# A minibinder against a Nitrospira DUF5082 domain-containing protein

Target sequence: MDSESLAQVERIVTAVTDGLRRDIAELRQTQETTAAGLRQDIAASAAGLRQEIAASSEETKRHTGVLIESLRHDVQSMAEGFQMHLDRRHAEDRDYMDREFQELRALLKLSYAQLHDRVEALDHRVSRIELHLGLSA

Starting binder, a 79-residue minibinder: SDDEAKRRILELAKQVRRQARQAEQQVREIVERVDENPDLPLESLEEALARAIAIQIQFEQQVHDFFEQVAQILEEAAQ

Here is the predicted structure of the unmutated complex.
């Protein structure tokens, strides 16, 4: 192989090597940009989720507080009525107790219905998180 | 890593779903016992209501804790 042919091979090898270095640098830059974008998207999702949690937490506290106060009042009223009823226990007073029992039964069923709705809402929200993260089964 | 964060969130999701189903089942069983026994003493009915409310409060705390933990894991993965 003469001197001119060797010089041409060296120029070709240098050109290919420089092209590969540029391609590797471009790939690394693209990977860094993609990683930064993913970090930004994750941070935005976390911020949105925290905002939704705060709103949900306040609504939950308000709703649970209304239920607790309603239940406390009805339980206190039933306890007072039951004690007075023990002092005057009589067959004719059974109708009063039946009405108070029906109120407590209705509150219990309402409590279950509300819990069921809250569980379904949770399941839906968890499914959305799993789909966003590619974790759905 | 992103894979570790996803694994941790999957484990939390499984846990909170199990806790939610348990809470719902426990209150459902309370309602069924009350419905099946129309002659329950007042004290037994008051205890049933108190238990149902306690289960609901615990459920809401567990839901709050779940979302806080998910948000924390996501924030850590973003850094």
């Amino acid at each position: 192989m003469d001197s001119e042919s060797l010089a041409q091979v060296e120029r070709i090898v240098t050109a290919v090597t420089d092209g590969l270095r540029r391609d590797i640098a471009e790939l690394r830059q693209t990977q860094e940009t993609t990683a930064a974008g993913l970090r930004q998207d994750i941070a935005a999702s976390a911020a949105g989720l925290r905002q939704e949690i705060a709103a949900s937490s306040e609504e939950t506290k308000r709703h649970t507080g209304v239920l607790i106060e309603s239940l406390r009042h009805d339980v206190q009223s039933m306890a007072e009525g039951f004690q007075m009823h023990l002092d005057r226990r009589h067959a004719e007073d059974r109708d009063y107790m039946d009405r108070e029992f029906q109120e407590l039964r209705a509150l219990l069923k309402l409590s279950y219905a509300q819990l069921h709705d809250r569980v379904e809402a949770l399941d839906h929200r968890v499914s959305r998180i799993e789909l966003h993260l590619g974790l759905s089964a | 890593s992103d894979d570790e964060a996803k694994r941790r969130i999957l484990e939390l999701a499984k846990q909170v779903r199990r806790q939610a189903r348990q809470a719902e089942q426990q209150v459902r069983e309370i309602v069924e016992r009350v419905d099946e026994n129309p002659d329950l003493p007042l004290e037994s009915l008051e205890e049933a209501l108190a238990r149902a409310i306690a289960i609901q409060i615990q459920f809401e705390q567990q839901v709050h804790d779940f979302f806080e933990q998910v948000a924390q894991i996501l924030e850590e993965a973003a850094q």

The site on the target, a DUF5082 domain-containing protein from Nitrospira sp., was long and almost entirely helical, taking in residues from Ile42 to Phe82 and from Met97 to Leu135. Both binder helices lay along the second stretch, and helix 2 also reached the first. All structures and binding effects here were computed, by modelling each complex and judging its interface, and none was measured.

Each design was compared with its parent, the best design up to that point. Mutations were always in the binder.

## The middle of helix 2

In silico, design 1, with leucine in place of Glu60 and glutamate in place of His64, was expected to lower affinity sharply. Glu60 had formed a salt bridge with target Arg118, while His64 only grazed target Ser57. The variant could not be placed reliably, so its contacts were unknown. Leucine cannot pair with arginine's charge, which offered a likely explanation, though Glu64 may have contributed.

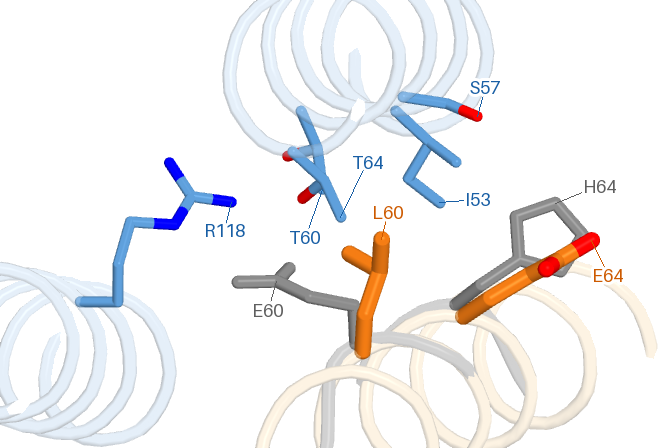
Leucine in place of Glu60 and glutamate in place of His64 near target Ser57 and Arg118, laid onto the parent's pose, with old side chains gray, new ones orange and target residues blue. Each close-up shows one of several predicted models, with close polar atoms joined by dashes; the discussion ignores those that don't recur across predictions.

Design 2, with phenylalanine in place of Ala48 and valine in place of Glu60, was predicted to perform far worse than the parent. Again no dependable pose emerged. Ala48 had lightly touched target Leu108, where a ring may have been too bulky. The shared feature of the first two designs, however, was the loss of the acid facing target Arg118.

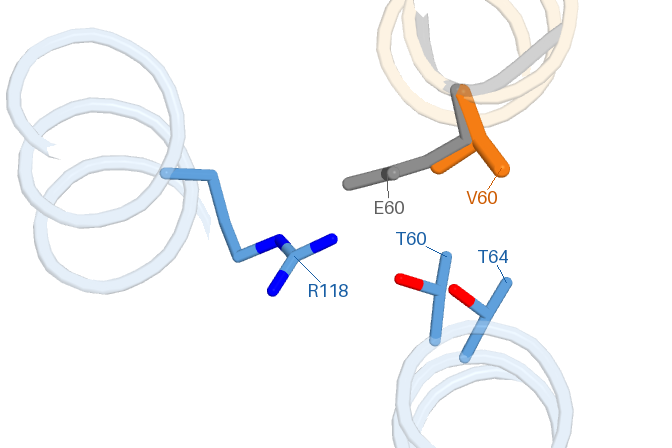
Valine in place of Glu60 near target Thr60, Thr64 and Arg118, laid onto the parent's pose.

## Around target Leu108 and Leu115

In design 3, the predicted affinity conferred by alanine in place of Leu10 and asparagine in place of Gln56 exceeded the parent's. The shorter Asn56 kept a hydrogen bond to target Ser111 and contact with target Leu115, but gave up the bond to the Ser111 backbone. Leu10 had only brushed target Glu130 and Leu135, and Ala10 still brushed the latter. Binder Lys6 gained a hydrogen bond to the backbone of target Leu133, while binder Ile57 lost contact with target Ile68. The smaller side chains may have let the helices settle better, but neither was tested alone. This design became the parent.

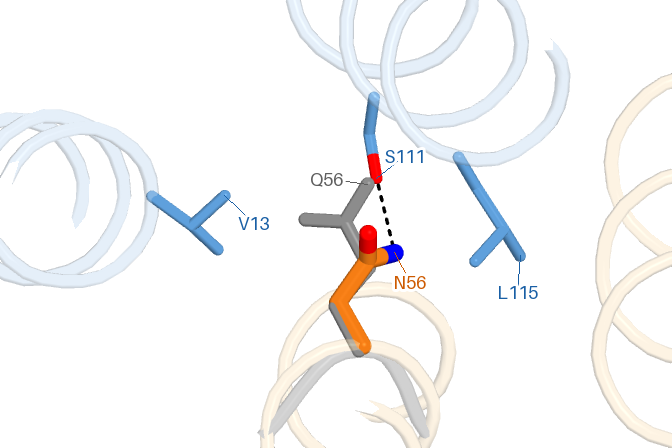
Asparagine in place of Gln56 beside target Ser111 and Leu115, with the old binder laid onto the new pose.

Design 4 carried isoleucine in place of Val27 and glutamate in place of Ala50, and its computed affinity was diminished. Ile27 met the same target residues as valine, Tyr112 and Leu115, and position 50 made no lasting contact in either form. The binder shifted on the target, possibly to accommodate the extra methylene, but the contacts did not establish a cause.

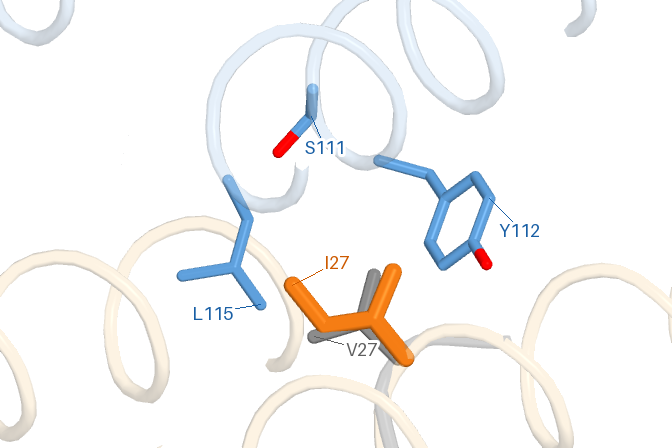
Isoleucine in place of Val27 near target Tyr112 and Leu115, with the old binder laid onto the new pose.

Modelling design 5, with serine in place of Ala23 and glutamate in place of Arg33, suggested essentially unchanged binding. Serine skimmed target Leu115 as alanine had. Neither residue at position 33 engaged the target consistently, which probably explained why a charge reversal was tolerated.

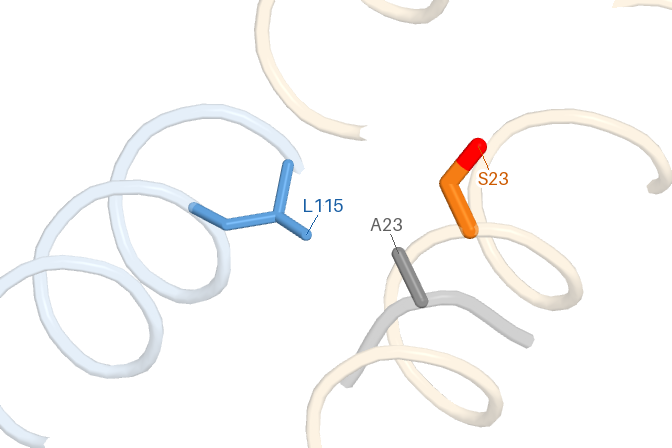
Serine in place of Ala23 beside target Leu115.

Design 6 combined isoleucine in place of Leu45 with tryptophan in place of Leu49, and was predicted to be a worse binder. Leu45 had rested against target Phe101, Leu104 and Arg105, whereas isoleucine, which branches closer to the backbone, reached only Phe101. Trp49 kept target Leu107 and Leu108 and added Leu104 and Asp74. The original leucines seemed to fit this largely nonpolar surface better, although either mutation could have been responsible.

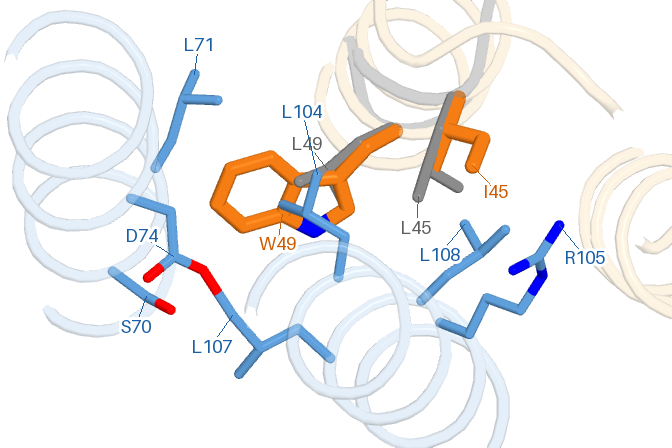
Isoleucine in place of Leu45 and tryptophan in place of Leu49 near target Asp74, Leu104, Leu107 and Leu108, with the old binder laid onto the new pose.

## The ends of the interface and target Arg118

In silico, design 7, with tryptophan in place of Asp2 and arginine in place of Glu46, was expected to raise affinity. Asp2 had no regular partner, but the tryptophan ring lay against target Ile42 and Leu133. Glu46 had just reached target Leu104, and the longer arginine also brushed target Val75, Met78, Ala79 and Phe82. Binder Leu40 gained contact with target Phe101 and binder Leu42 with target Glu100, while binder Val34 stopped packing against target Arg105. Covering more nonpolar surface at both ends plausibly helped. This design became the parent, carrying Ala10 and Asn56 forward.

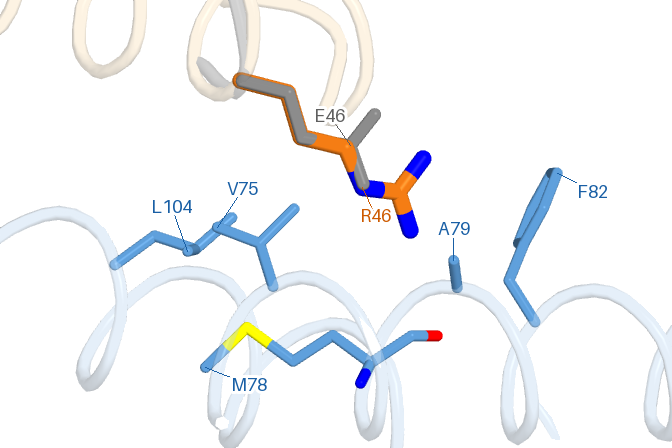
Arginine in place of Glu46 near target Val75, Met78, Phe82 and Leu104, with the old binder laid onto the new pose.

Design 8, with aspartate in place of both Leu42 and Glu60, performed worse than the parent in the prediction. Asp60 preserved the salt bridge to target Arg118, touched target Thr60 and hydrogen-bonded to target Thr64. Leu42 had covered target Met97, Glu100, Phe101 and Leu104, but Asp42 kept only Phe101, which binder Leu40 no longer reached. A short acid on this mostly hydrophobic patch was the likelier cause of the decline.

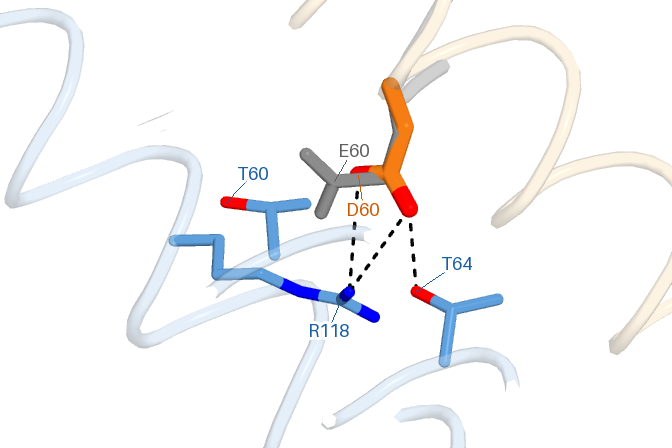
Aspartate in place of Glu60 with target Thr60, Thr64 and Arg118.

## From target Tyr112 to Ile129

In design 9, the modelled affinity conferred by serine in place of Gln22 and leucine in place of Glu24 roughly equalled the parent's. Position 22 stayed out of the interface. Glu24 had lain against target Tyr112 and His116 and hydrogen-bonded to the histidine. Leucine lost that bond but extended the contact to target Leu115 and Val119, apparently an even trade. Binder Ala23 also settled against Leu115, and binder Arg17 lost its bond to the backbone of target Asp123.

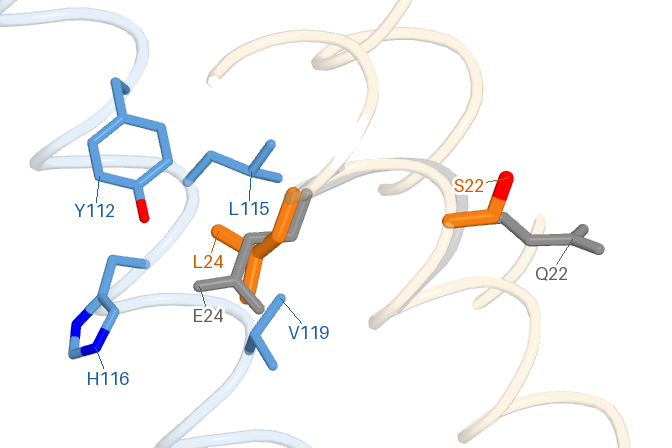
Leucine in place of Glu24 and serine in place of Gln22, shown with target Tyr112, Leu115, His116 and Val119.

Design 10 had leucine in place of Phe67 and methionine in place of Ala78, and its predicted affinity was retained. Phe67 had spanned target Ile53, Leu122, Arg125 and Ile129, while leucine reached only Ile53. Met78 found target Ile42, where alanine had no partner. Either the new contact offset the loss or the ring was less important than it looked.

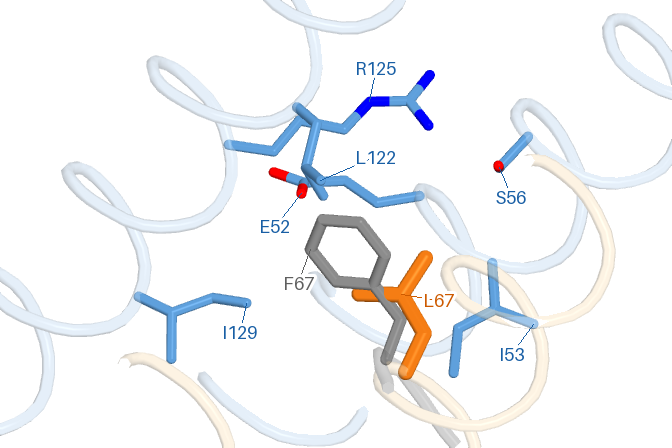
Leucine in place of Phe67 near target Ile53, Leu122, Arg125 and Ile129.

Modelling design 11, with leucine in place of Glu24 and histidine in place of Phe59, suggested little change in binding. Leu24 repeated its broader nonpolar contact. Phe59 had covered target Leu115, Arg118, Val119 and Leu122, and the smaller, more polar histidine kept only Leu115. The contacts did not explain why this cost so little.

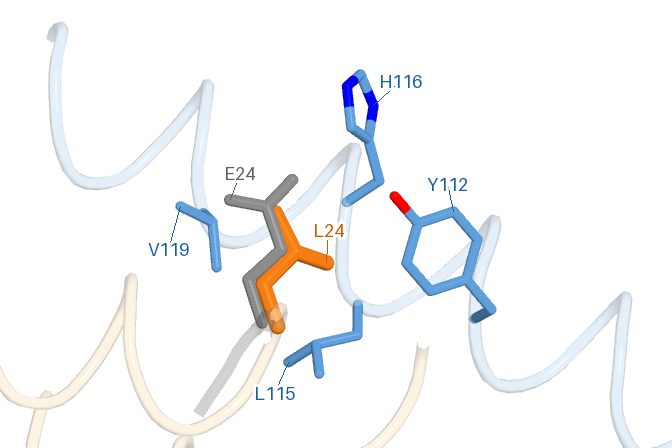
Leucine in place of Glu24 against target Tyr112, Leu115, His116 and Val119.

Design 12 paired histidine in place of Phe59 with alanine in place of Val63, and gave no real change in predicted binding. This time His59 reached target Leu115, Val119 and Leu122, and Ala63 still met Leu122. Binder Glu24 and Asn56 gained hydrogen bonds to target Tyr112 and the Ser111 backbone, respectively, while binder Phe67 lost target Ile53. The region appeared able to adjust to smaller side chains.

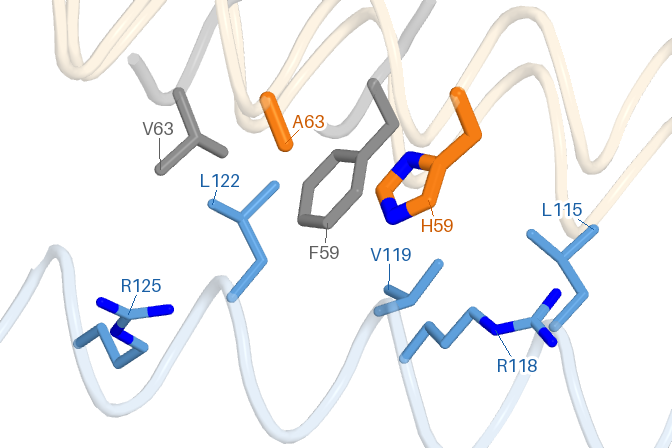
Histidine in place of Phe59 and alanine in place of Val63 near target Leu115, Arg118, Val119 and Leu122.

In silico, design 13, with serine in place of Ala23 and leucine in place of Glu24, was not expected to alter affinity. Ser23 stayed at the fringe of target Leu115, and Leu24 again covered target Tyr112, Leu115, His116 and Val119. Since Leu24 was tolerated with each partner mutation, the hydrogen bond to His116 seemed replaceable by packing.

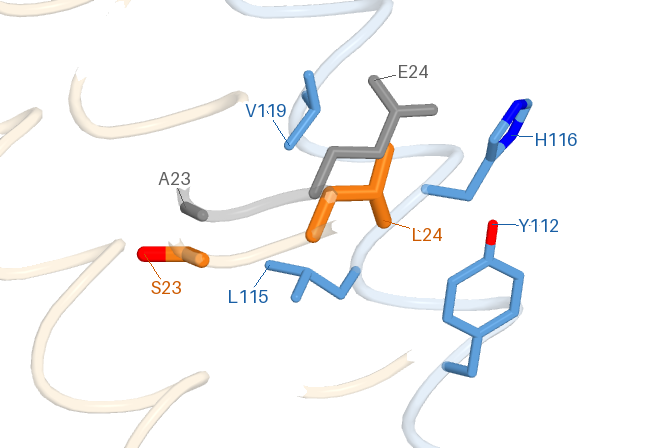
Serine in place of Ala23 and leucine in place of Glu24 near target Tyr112, Leu115, His116 and Val119.

## Side-chain size along both helices

Design 14, with glutamate in place of Trp2 and phenylalanine in place of Leu74, was computed to perform on par with the parent. Glu2 gave up the contacts with target Ile42 and Leu133. Phe74 kept leucine's partner, target Leu49, and added target Ala46 and Leu133, while binder Arg46 drew closer to target Met78. Trp2 was therefore dispensable in this combination, perhaps because another ring took over at Leu133.

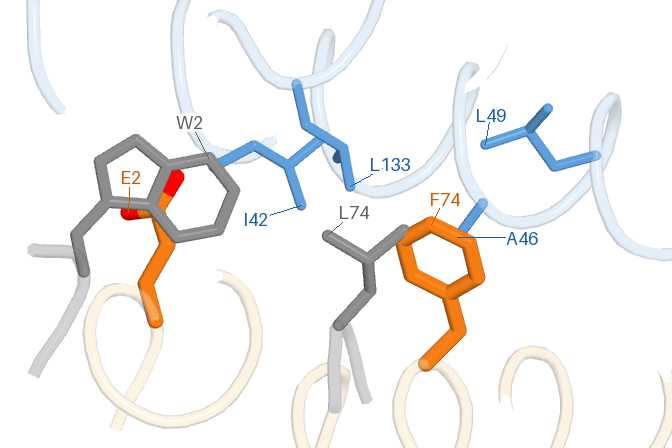
Glutamate in place of Trp2 and phenylalanine in place of Leu74 near target Ile42, Ala46, Leu49 and Leu133.

In design 15, the predicted affinity conferred by tryptophan in place of both Leu49 and Glu60 trailed the parent's by a wide margin. Trp49 kept target Leu107 and Leu108, and Trp60 lay against target Arg118 without a salt bridge. Binder Arg17 lost its bond to the target Asp123 backbone, and binder Leu40 left target Phe101. The result fitted a need for an acid at position 60, possibly compounded by crowding at 49.

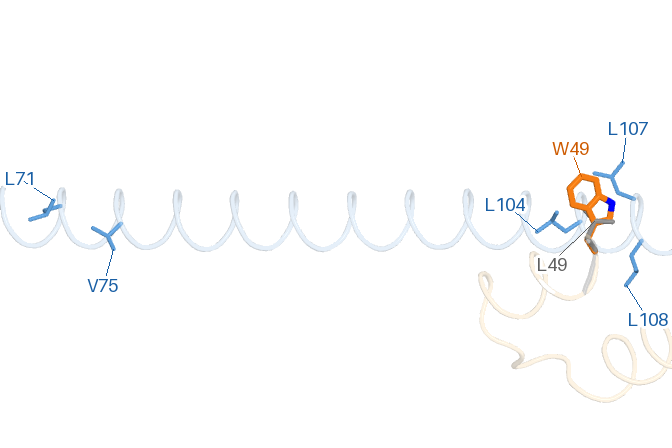
Tryptophan in place of Leu49 near target Leu71, Leu104, Leu107 and Leu108.

Design 16 carried glycine in place of Glu24 and aspartate in place of Glu68, and its modelled affinity was diminished. Position 68 had no persistent target contact either way. Gly24 only skimmed target Tyr112 and Leu115, offering neither glutamate's hydrogen bond nor leucine's packing. Binder Arg17 again lost its backbone bond, but it had also done so without penalty in design 9. The missing side chain was the more plausible cause, along with the poorer helix-forming tendency of both new residues.

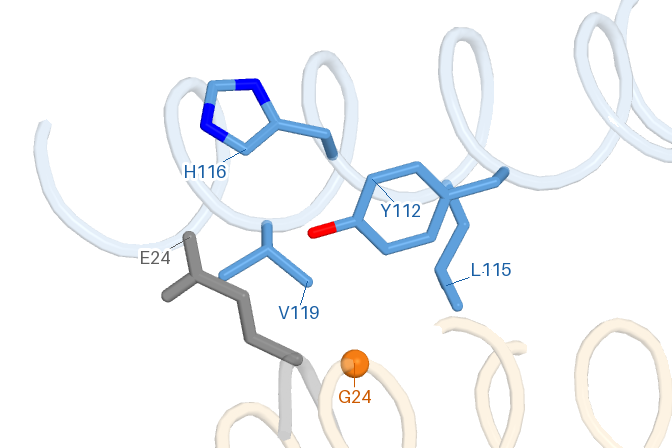
Glycine in place of Glu24 near target Tyr112, Leu115, His116 and Val119.

Modelling design 17, with methionine in place of Ala52 and tryptophan in place of Phe66, suggested much poorer binding. Met52 pressed against target Leu108 and Ser111, which alanine had only grazed, and Trp66 added target Ile129 to the existing Val126 contact. Binder Ile9 and Val34 gained contacts too, but binder Ile30 and Val31 lost target Leu108, and binder Leu40 lost target Phe101. Methionine may have displaced helix 1 from Leu108, though the tryptophan could not be ruled out.

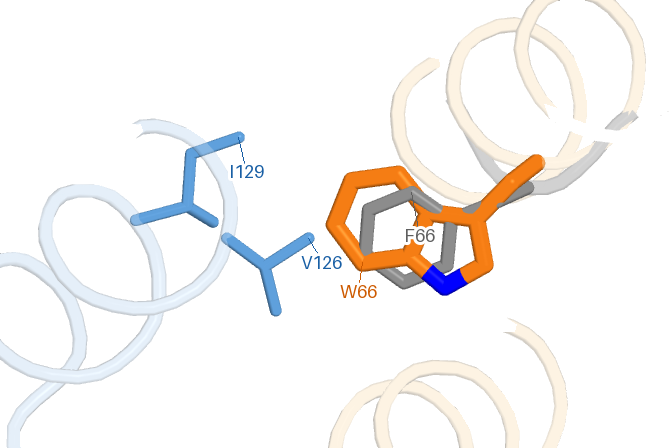
Tryptophan in place of Phe66 beside target Val126 and Ile129.

## The interface as a whole

Design 7 was the best overall, with Trp2, Ala10, Arg46 and Asn56. It had a confidently modelled interface and was predicted to bind better than the starting design.

Its sequence: SWDEAKRRIAELAKQVRRQARQAEQQVREIVERVDENPDLPLESLREALARAIAINIQFEQQVHDFFEQVAQILEEAAQ

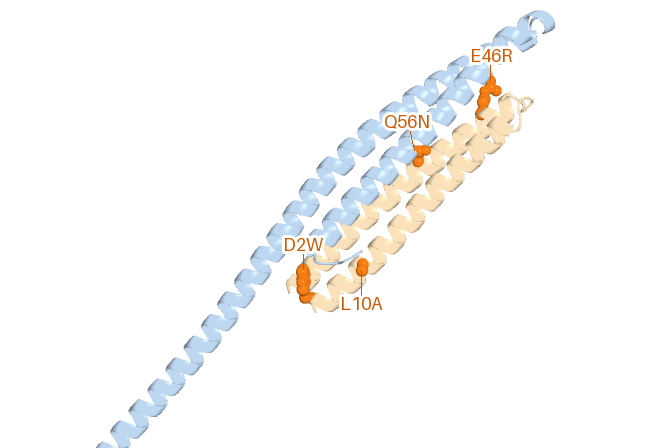
The final complex, with the target pale blue, the binder pale orange and side chains that differ from the start as orange spheres.

Because mutations came in pairs, preferences at single positions remained inferences. Most consistently, the predictions favored an acid at binder position 60, facing target Arg118. They also favored leucines at binder positions 42, 45 and 49 over the target surface from Met97 to Leu108, with Val27 against target Tyr112 and Leu115 and a small residue at 52. Position 24 accepted glutamate or leucine against target Tyr112 and His116. Binder Arg17, salt-bridged to target Asp123 and Glu130, and Asp35, paired with target Arg105 and Lys109, were never mutated.

The predicted gains came from Ala10 with Asn56, which hydrogen-bonded to target Ser111, and from Trp2 with Arg46, which reached nonpolar surface at the two ends. Positions 59, 63 and 67 tolerated smaller side chains without improving. The predictions argued against nonpolar residues at 60, charge at 42, glycine at 24 and added bulk near target Leu108, even where a larger side chain made new contacts.